User: The target is the regulatory protein RecX from a Gammaproteobacteria bacterium: MNVTVATEDGGADDGQAAFGAAVRLLALREHTRLELQRKLVARGWRNPTLNATLDRLEGEGLLSDYRFAGLLLAQRVRRGYGPLKVRAELAQRGVDAQVVERIFDESDVDWPVCLRDTAARRFGADEGAIDHRERVRRGRQLTQRGFPVSLVRAYLDALARA

The starting nanobody, numbered sequentially along its chain: QVQLQESGGGLVQAGGSLRLSCAASGYQDQPPAMGWYRQAPGKEREFVAAITRHGHTAYADSVKGRFTISRDNAKNTVYLQMNSLKPEDTAVYYCAARIGGAFEDPYWGQGTQVTVSS

Here is the predicted structure of the unmutated complex.
Amino acid sequence: MNVTVATEDGGADDGQAAFGAAVRLLALREHTRLELQRKLVARGWRNPTLNATLDRLEGEGLLSDYRFAGLLLAQRVRRGYGPLKVRAELAQRGVDAQVVERIFDESDVDWPVCLRDTAARRFGADEGAIDHRERVRRGRQLTQRGFPVSLVRAYLDALARA
Amino acid sequence: QVQLQESGGGLVQAGGSLRLSCAASGYQDQPPAMGWYRQAPGKEREFVAAITRHGHTAYADSVKGRFTISRDNAKNTVYLQMNSLKPEDTAVYYCAARIGGAFEDPYWGQGTQVTVSS
């Protein structure tokens, strides 16, 4: 495995080339600032060219952690993931905590409804009595999808009373 | 559902020109950037050109000066004008566009074959 090391004498510091490399990556998908920074560093780009390029992309609206976070939340909700998974993924991709809190505050996701819809898709619409082993299994899977334990317990308790 | 439809490929003699287009449907926001990639037999898919919604462009070194990417935001369509074609430009050309689930893999079009004969 070879590691490419960028130097000041190489083309890695060309601001136009860095911008082009970033546009190439953005044509594939949305990125967070941290994701794009990491990819450009791996391709040999360094400061100050690196930060100038990222700042330009942000200033032009081609790069936005806020937009990324909103899109990710909506997509993960559609796929039946809970809020803890979304928060963890946004943190992993470098979205600032204040941006994450803003996105959640602005959202109107009904997480108990999201959980029940996800459970129906995964375990079936039959909500009759379940034994202890099935209760543990469902609890584990819903927790793994990022639903808080309090919501999972409320769902399982409601299922037992039905 | 978002769909990509490439068109404009074909057989052309070296030195000739072709114009590819990629129409995207099923999404409401203009993606920040769209692009073209190509894949020759036995080779990895490689970048050709990209354009931002503001018209900034990026090109692979091998196509600079010969290929021009442009974009019609009203039609959500991107174009690749290919001039001075060479046999080494022979490949399947793919449009890449970001769509609502654009956090893992891009949506690729079905591709359009470009064949440049000597």

Reply: All structures and effects described here come from a computational model, so they are plausible predictions that no experiment has verified.

User: What happens with proline in place of the binder's Ala33 and valine in place of its Thr52?

Reply: Ala33, in CDR1, rests against the target's Leu26 and Ala27, while Thr52, in CDR2, touches the target's Val23 and Leu62. The pair is predicted to destabilize the complex, and no reliable binding mode emerges. Proline may strain the backbone, or the threonine hydroxyl may matter, but the two effects cannot be separated.

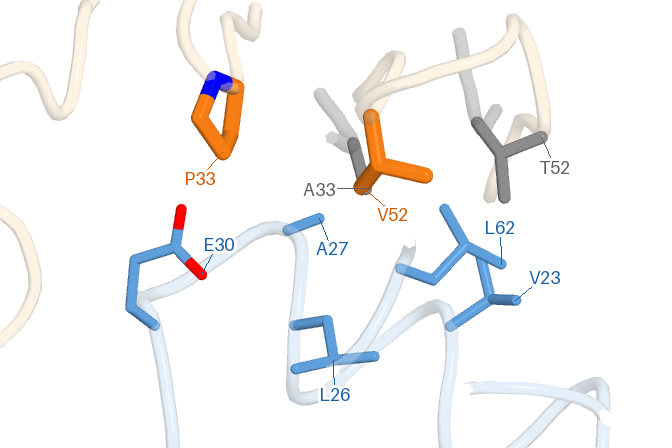
Proline in place of Ala33 and valine in place of Thr52 near target Val23, Leu26, Ala27 and Leu62, with old side chains gray, new ones orange and target residues blue. These views use one predicted model apiece and draw its polar contacts as dashes; some don't hold up in repeat predictions, and the text doesn't count them.

User: And serine in place of Gly100, in CDR3?

Reply: Gly100 only grazes the target's Gln75. The mutation is predicted to be neutral. Serine finds no lasting partner, perhaps because it is too short, and the parent sequence stays.

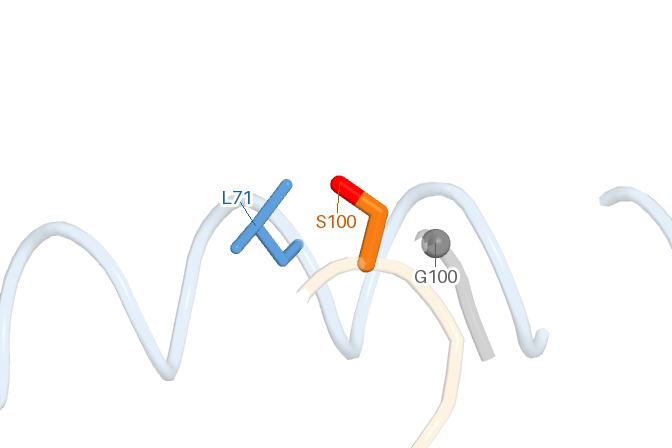
Serine in place of Gly100, with target Leu71.

User: What about tryptophan in place of Ala33, beside the target's Leu26 and Ala27?

Reply: The modelled interface deteriorates, leaving the nanobody without a dependable placement. The large indole ring probably cannot fit against this stretch of helix.

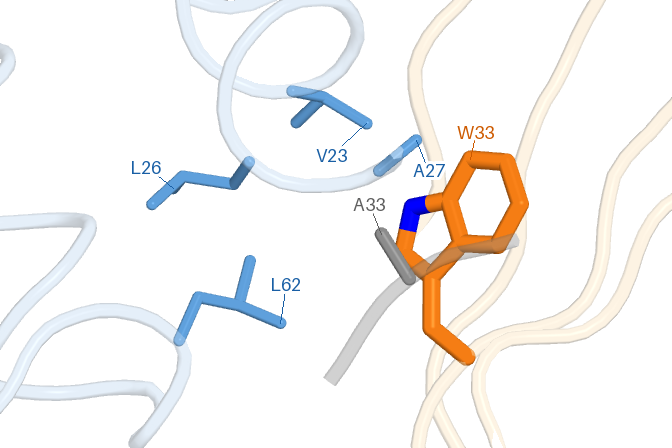
Tryptophan in place of Ala33, with target Val23, Leu26, Ala27 and Leu62.

User: How does tyrosine in place of Ala58 fare?

Reply: This CDR2 alanine lies against the target's Gly20 and Val23. Tyrosine is predicted to be tolerated, without a gain, and is not kept. It makes no stable contact, and the nanobody shifts. Binder Glu44 gains a salt bridge to target Arg24 while Ala33 leaves its partners, so gains and losses may cancel.

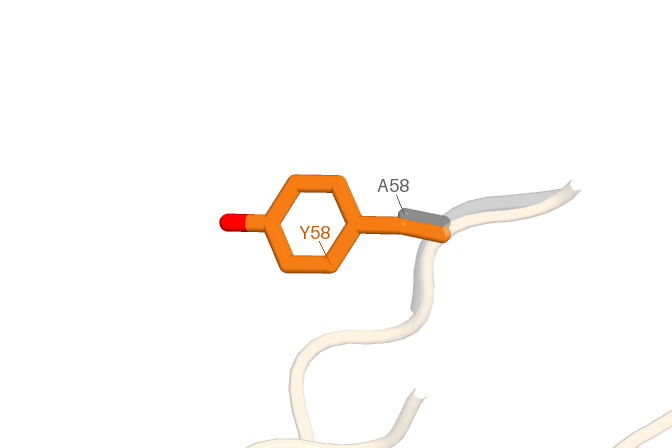
Tyrosine in place of Ala58, with the old binder laid onto the new pose and no target residue near enough to draw.

User: What does phenylalanine in place of Pro106 do?

Reply: Pro106, in CDR3, sits against the target's Leu28. The mutation is predicted to be deleterious, and the model finds no convincing arrangement. Proline's rigid ring may help shape the loop, a role phenylalanine cannot fill.

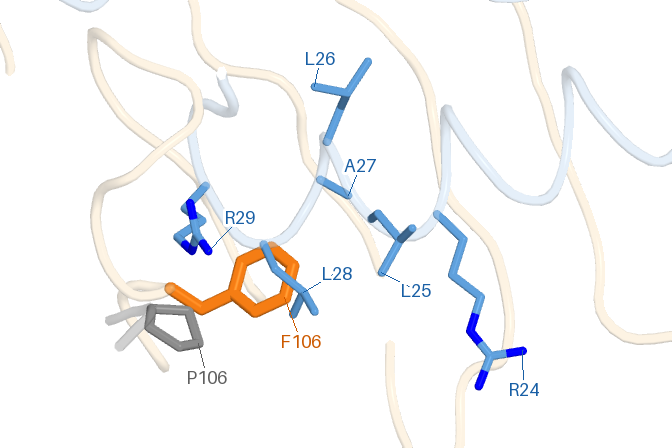
Phenylalanine in place of Pro106, laid onto the earlier pose, with target Arg24 through Arg29.

User: How about lysine in place of Ala102?

Reply: This CDR3 residue brushes the target's Arg29 and Glu30. The variant underperforms in silico, with no trustworthy pose. Although Glu30 offers an opposite charge, a long cationic side chain might crowd the loop or be repelled by Arg29.

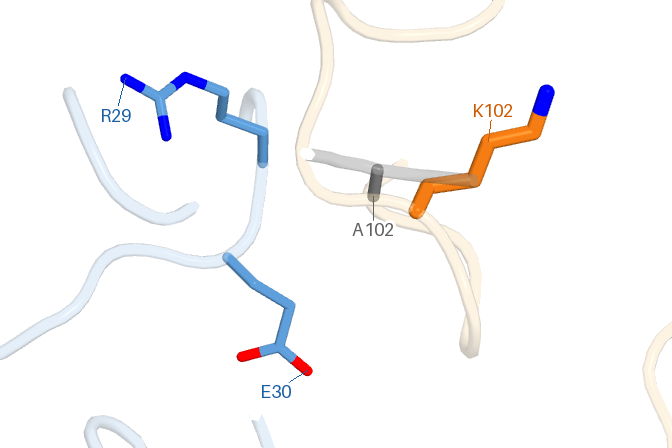
Lysine in place of Ala102, with target Arg29 and Glu30.

User: And glycine in place of Ala58, which faces the target's Gly20 and Val23?

Reply: That is predicted to be damaging, and the docking becomes uncertain. Since tyrosine is tolerated here without a steady contact, the cause may be glycine's backbone flexibility more than the lost methyl contact.

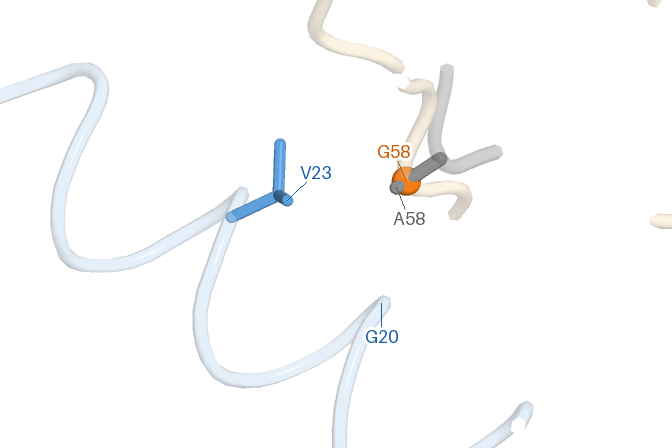
Glycine in place of Ala58, with target Gly20 and Val23.

User: What comes of methionine in place of Ala96?

Reply: Ala96, at the base of CDR3, makes slight contact with the target's Ala27 and Leu28. Methionine is predicted to destabilize the complex, and no clear pose remains. There may be too little room for a longer side chain.

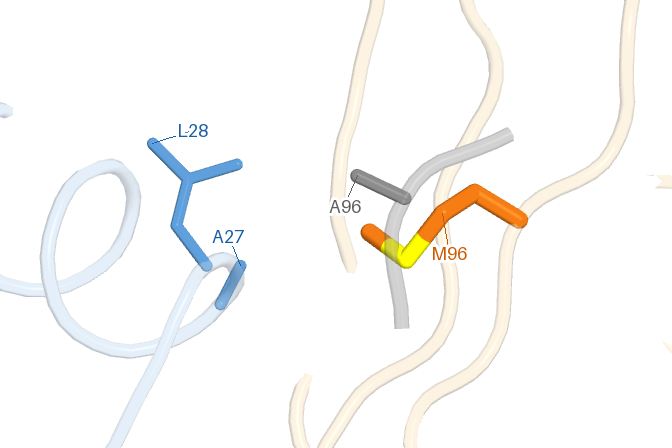
Methionine in place of Ala96, with target Ala27 and Leu28.

User: And methionine in place of His56, in CDR2?

Reply: His56 leans on the target's Phe19 and hydrogen bonds to its Glu60. The modelled interface deteriorates, and the binding mode is unresolved. Methionine is hydrophobic enough for Phe19 but cannot donate that hydrogen bond, which plausibly explains the loss.

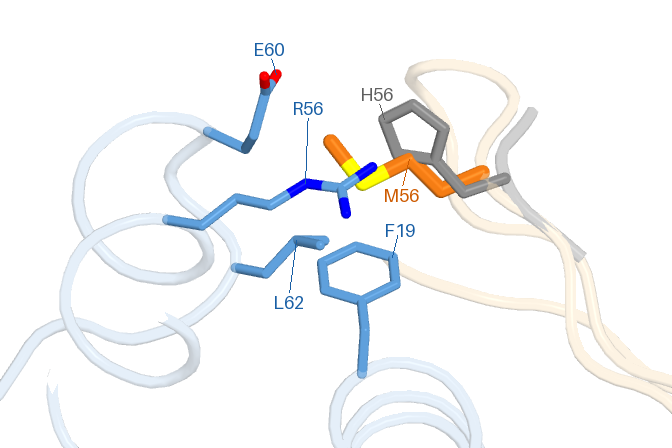
Methionine in place of His56, with target Phe19, Arg56, Glu60 and Leu62.

User: What about glycine in place of Gln28 together with leucine in place of Pro32, both in CDR1?

Reply: Gln28 has no consistent target contact, while Pro32 meets the target's Glu30 and Leu62. This variant outperforms in silico and becomes the parent sequence. Gly28 also makes no steady contact, and Leu32 only skims Glu30, Leu62 and Arg67. However, the nanobody repositions, and its Phe103 gains a backbone-to-backbone hydrogen bond with Glu30. Binder Arg53 loses its hydrogen bond to target Gly61 but escapes the like charge of Arg67. A more flexible CDR1 may allow this, though neither mutation can be credited alone.

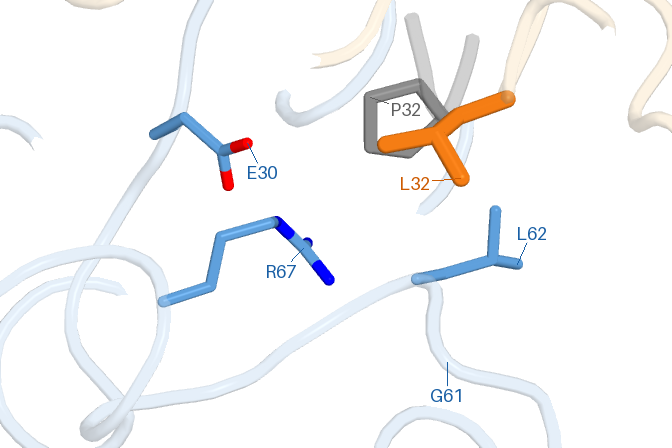
Leucine in place of Pro32, with target Glu30, Gly61, Leu62 and Arg67.

User: How does arginine in place of His54 compare?

Reply: His54, in CDR2, touches the target's Glu60 and hydrogen bonds to its backbone. Arginine is predicted to be neutral and is not adopted. It keeps the contact but loses the hydrogen bond and forms no salt bridge, so the added charge appears to bring little.

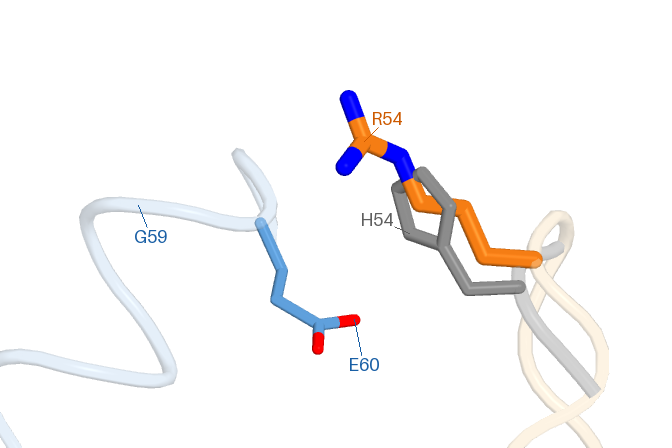
Arginine in place of His54, with target Gly59 and Glu60.

User: And isoleucine in place of Ala33?

Reply: In the current parent sequence, Ala33 touches just the target's Ala27. Isoleucine is predicted to stabilize the complex by a large margin and is carried forward. It reaches the target's Val23, Leu26, Ala27 and Leu62, apparently filling a hydrophobic hollow too large for alanine and too small for tryptophan. Elsewhere, binder Glu104 trades its salt bridge with Arg76 for a hydrogen bond to Gln75, and binder Trp108 leaves Leu28.

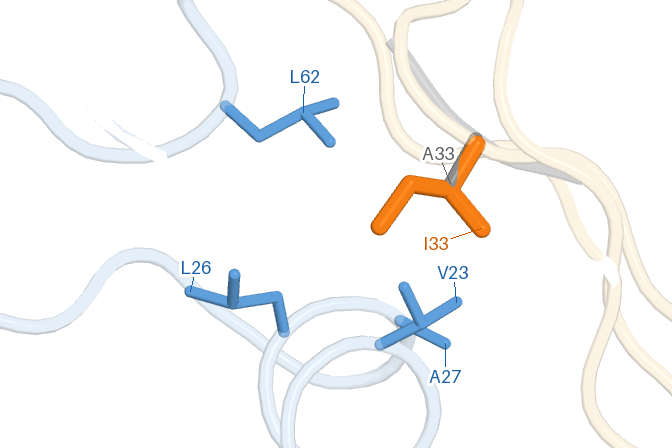
Isoleucine in place of Ala33, with target Val23, Leu26, Ala27 and Leu62.

User: What about tyrosine in place of Phe103 with glutamate in place of Asp105, both in CDR3?

Reply: Besides its backbone bond to Glu30, Phe103 nestles against the target's Phe68, Leu71, Leu72 and Gln75. Asp105 grazes target Leu28. The pair is predicted to be tolerated, with no advantage, so the parent sequence stands. Tyr103 keeps the backbone bond and exchanges the Leu71 and Gln75 contacts for a hydrogen bond to target Arg93, perhaps an even trade. Glu105 remains peripheral.

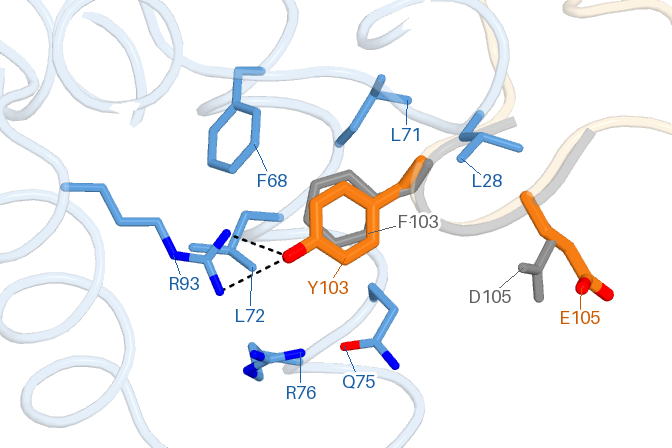
Tyrosine in place of Phe103 and glutamate in place of Asp105, with target Leu28, Phe68, Leu71, Leu72, Gln75 and Arg93.

User: Suppose tyrosine in place of Phe103 comes with histidine in place of Leu32?

Reply: Phe103 starts from those same contacts, and Leu32 lightly touches the target's Glu30, Gly61, Leu62 and Arg67. This combination is predicted to be deleterious. His32 settles against Leu62, and Tyr103 again reaches Arg93 but now lacks the backbone bond to Glu30. That loss may be the cost. The previous variant casts suspicion on histidine, without isolating it.

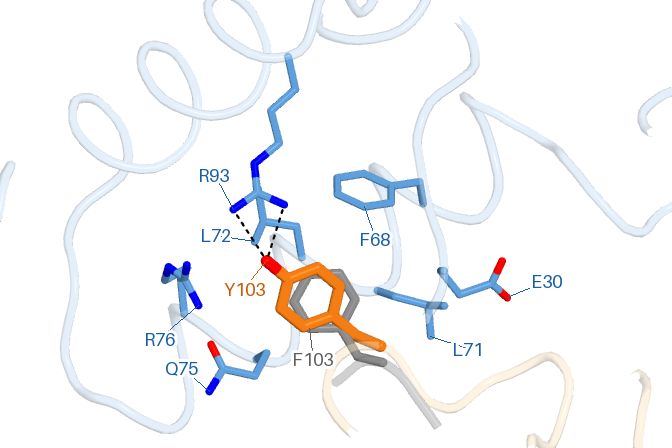
Tyrosine in place of Phe103, with target Glu30, Phe68, Leu71, Leu72, Gln75 and Arg93.

User: And leucine in place of Gly101 plus phenylalanine in place of Pro106?

Reply: Within CDR3, Gly101 brushes the target's Leu71 and Pro106 rests on its Leu28. The variant underperforms in silico. Leu101 gains contacts with Phe68, Leu71, Leu72 and Gln75, and Phe106 touches Leu28 and Arg29. But the nanobody moves, separating its Ile33 from Val23 and its Tyr37 from Leu28. The new packing may come at the expense of a better existing fit.

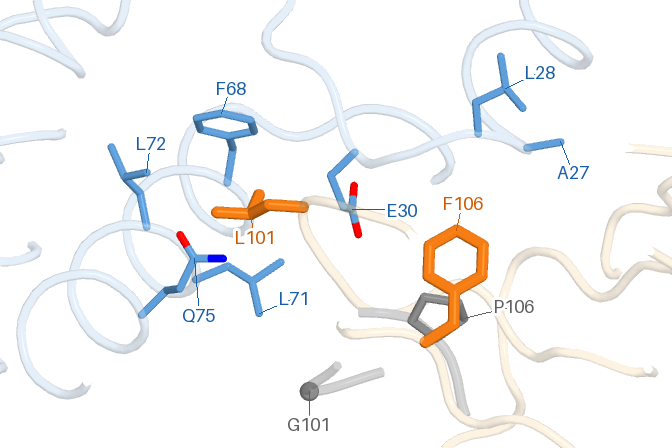
Leucine in place of Gly101 and phenylalanine in place of Pro106, with the old binder laid onto the new pose, near target Leu28, Phe68, Leu71, Leu72 and Gln75.

User: How does isoleucine in place of Gly100 do?

Reply: At this stage Gly100 has no steady partner on the target. The modelled interface improves, and this becomes the parent sequence. Ile100 lies against target Arg67, and binder Phe103 adds packing against Glu30. Isoleucine probably uses the hydrocarbon part of the arginine side chain, which the smaller, polar serine would be less able to do.

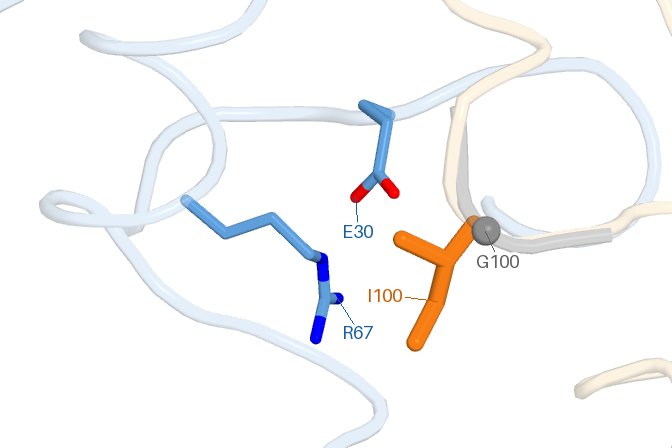
Isoleucine in place of Gly100, with target Glu30 and Arg67.

User: What about asparagine in place of Arg98 with aspartate in place of Glu104, both in CDR3?

Reply: Arg98 hydrogen bonds to the backbone of target Leu26, runs along Ala27 through Glu30 and forms a salt bridge with Glu30, though it lies near the like-charged Arg67. Glu104 touches target Gln75 and pairs with Arg79. Together the mutations are predicted to be damaging. Asn98 retains only the Leu26 bond and Arg29 contact. Asp104 pairs with target Arg76 and Arg93 but approaches the like-charged Glu89. Losing arginine's reach and charge is a likely cause, although aspartate may contribute.

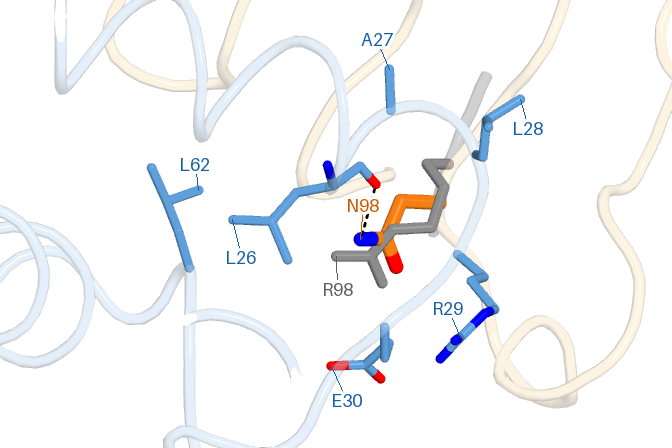
Asparagine in place of Arg98, with target Leu26 through Glu30 and Leu62.

User: And isoleucine in place of Pro106, against the target's Leu28?

Reply: It is predicted to destabilize the complex. Ile106 still touches Leu28, but binder Phe103 loses its packing against Glu30, and binder Glu104 loses its salt bridge with Arg79. As with phenylalanine here, this suggests that proline holds CDR3 in shape.

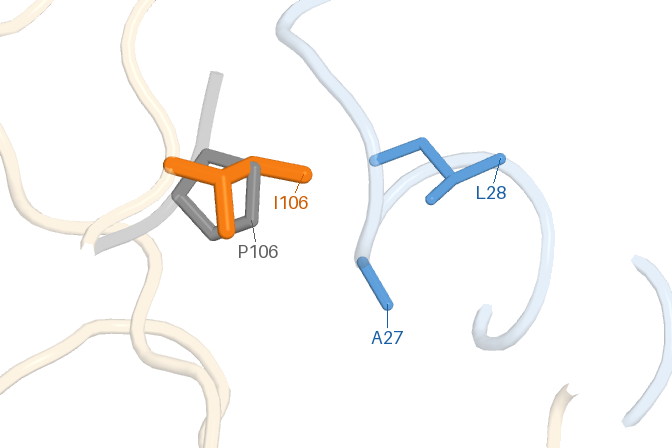
Isoleucine in place of Pro106, with target Ala27 and Leu28.

User: Which design comes out best overall?

Reply: The best has glycine in place of Gln28, leucine in place of Pro32, and isoleucine in place of both Ala33 and Gly100. It far outperforms the start in silico, with a confidently predicted interface.

Its sequence is: QVQLQESGGGLVQAGGSLRLSCAASGYGDQPLIMGWYRQAPGKEREFVAAITRHGHTAYADSVKGRFTISRDNAKNTVYLQMNSLKPEDTAVYYCAARIIGAFEDPYWGQGTQVTVSS

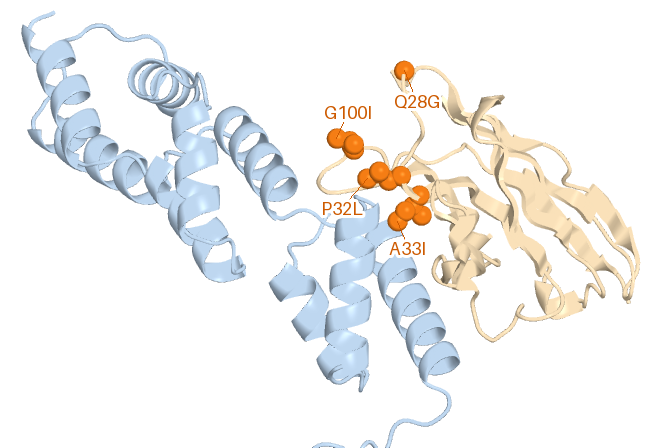
The whole final complex, with the target pale blue, the binder pale orange and side chains that differ from the start as orange spheres.

User: What does this target want from a binder?

Reply: The predictions favor a medium-sized, branched hydrophobic residue at binder position 33, against the target's Val23, Leu26, Ala27 and Leu62, and another at 100, against Arg67. They also favor Gly28 with Leu32, assessed only as a pair.

In CDR3, the modelled interface relies on Arg98 pairing with target Glu30, an aromatic residue at 103 against Phe68 and Leu72 with its backbone bonded to Glu30, an acidic residue at 104 facing Arg79, and proline at 106. In CDR2, His56 supplies both a ring for target Phe19 and hydrogen bonds to Arg56 and Glu60, while Thr52 and Ala58 cover Val23. Framework residues Tyr37 and Phe47 meet target Leu28 and Arg24, respectively.

The predictions argue against tryptophan at 33, methionine at 56 or 96, glycine at 58, lysine at 102, phenylalanine or isoleucine at 106, and added packing that pulls the nanobody away from its existing hydrophobic contacts.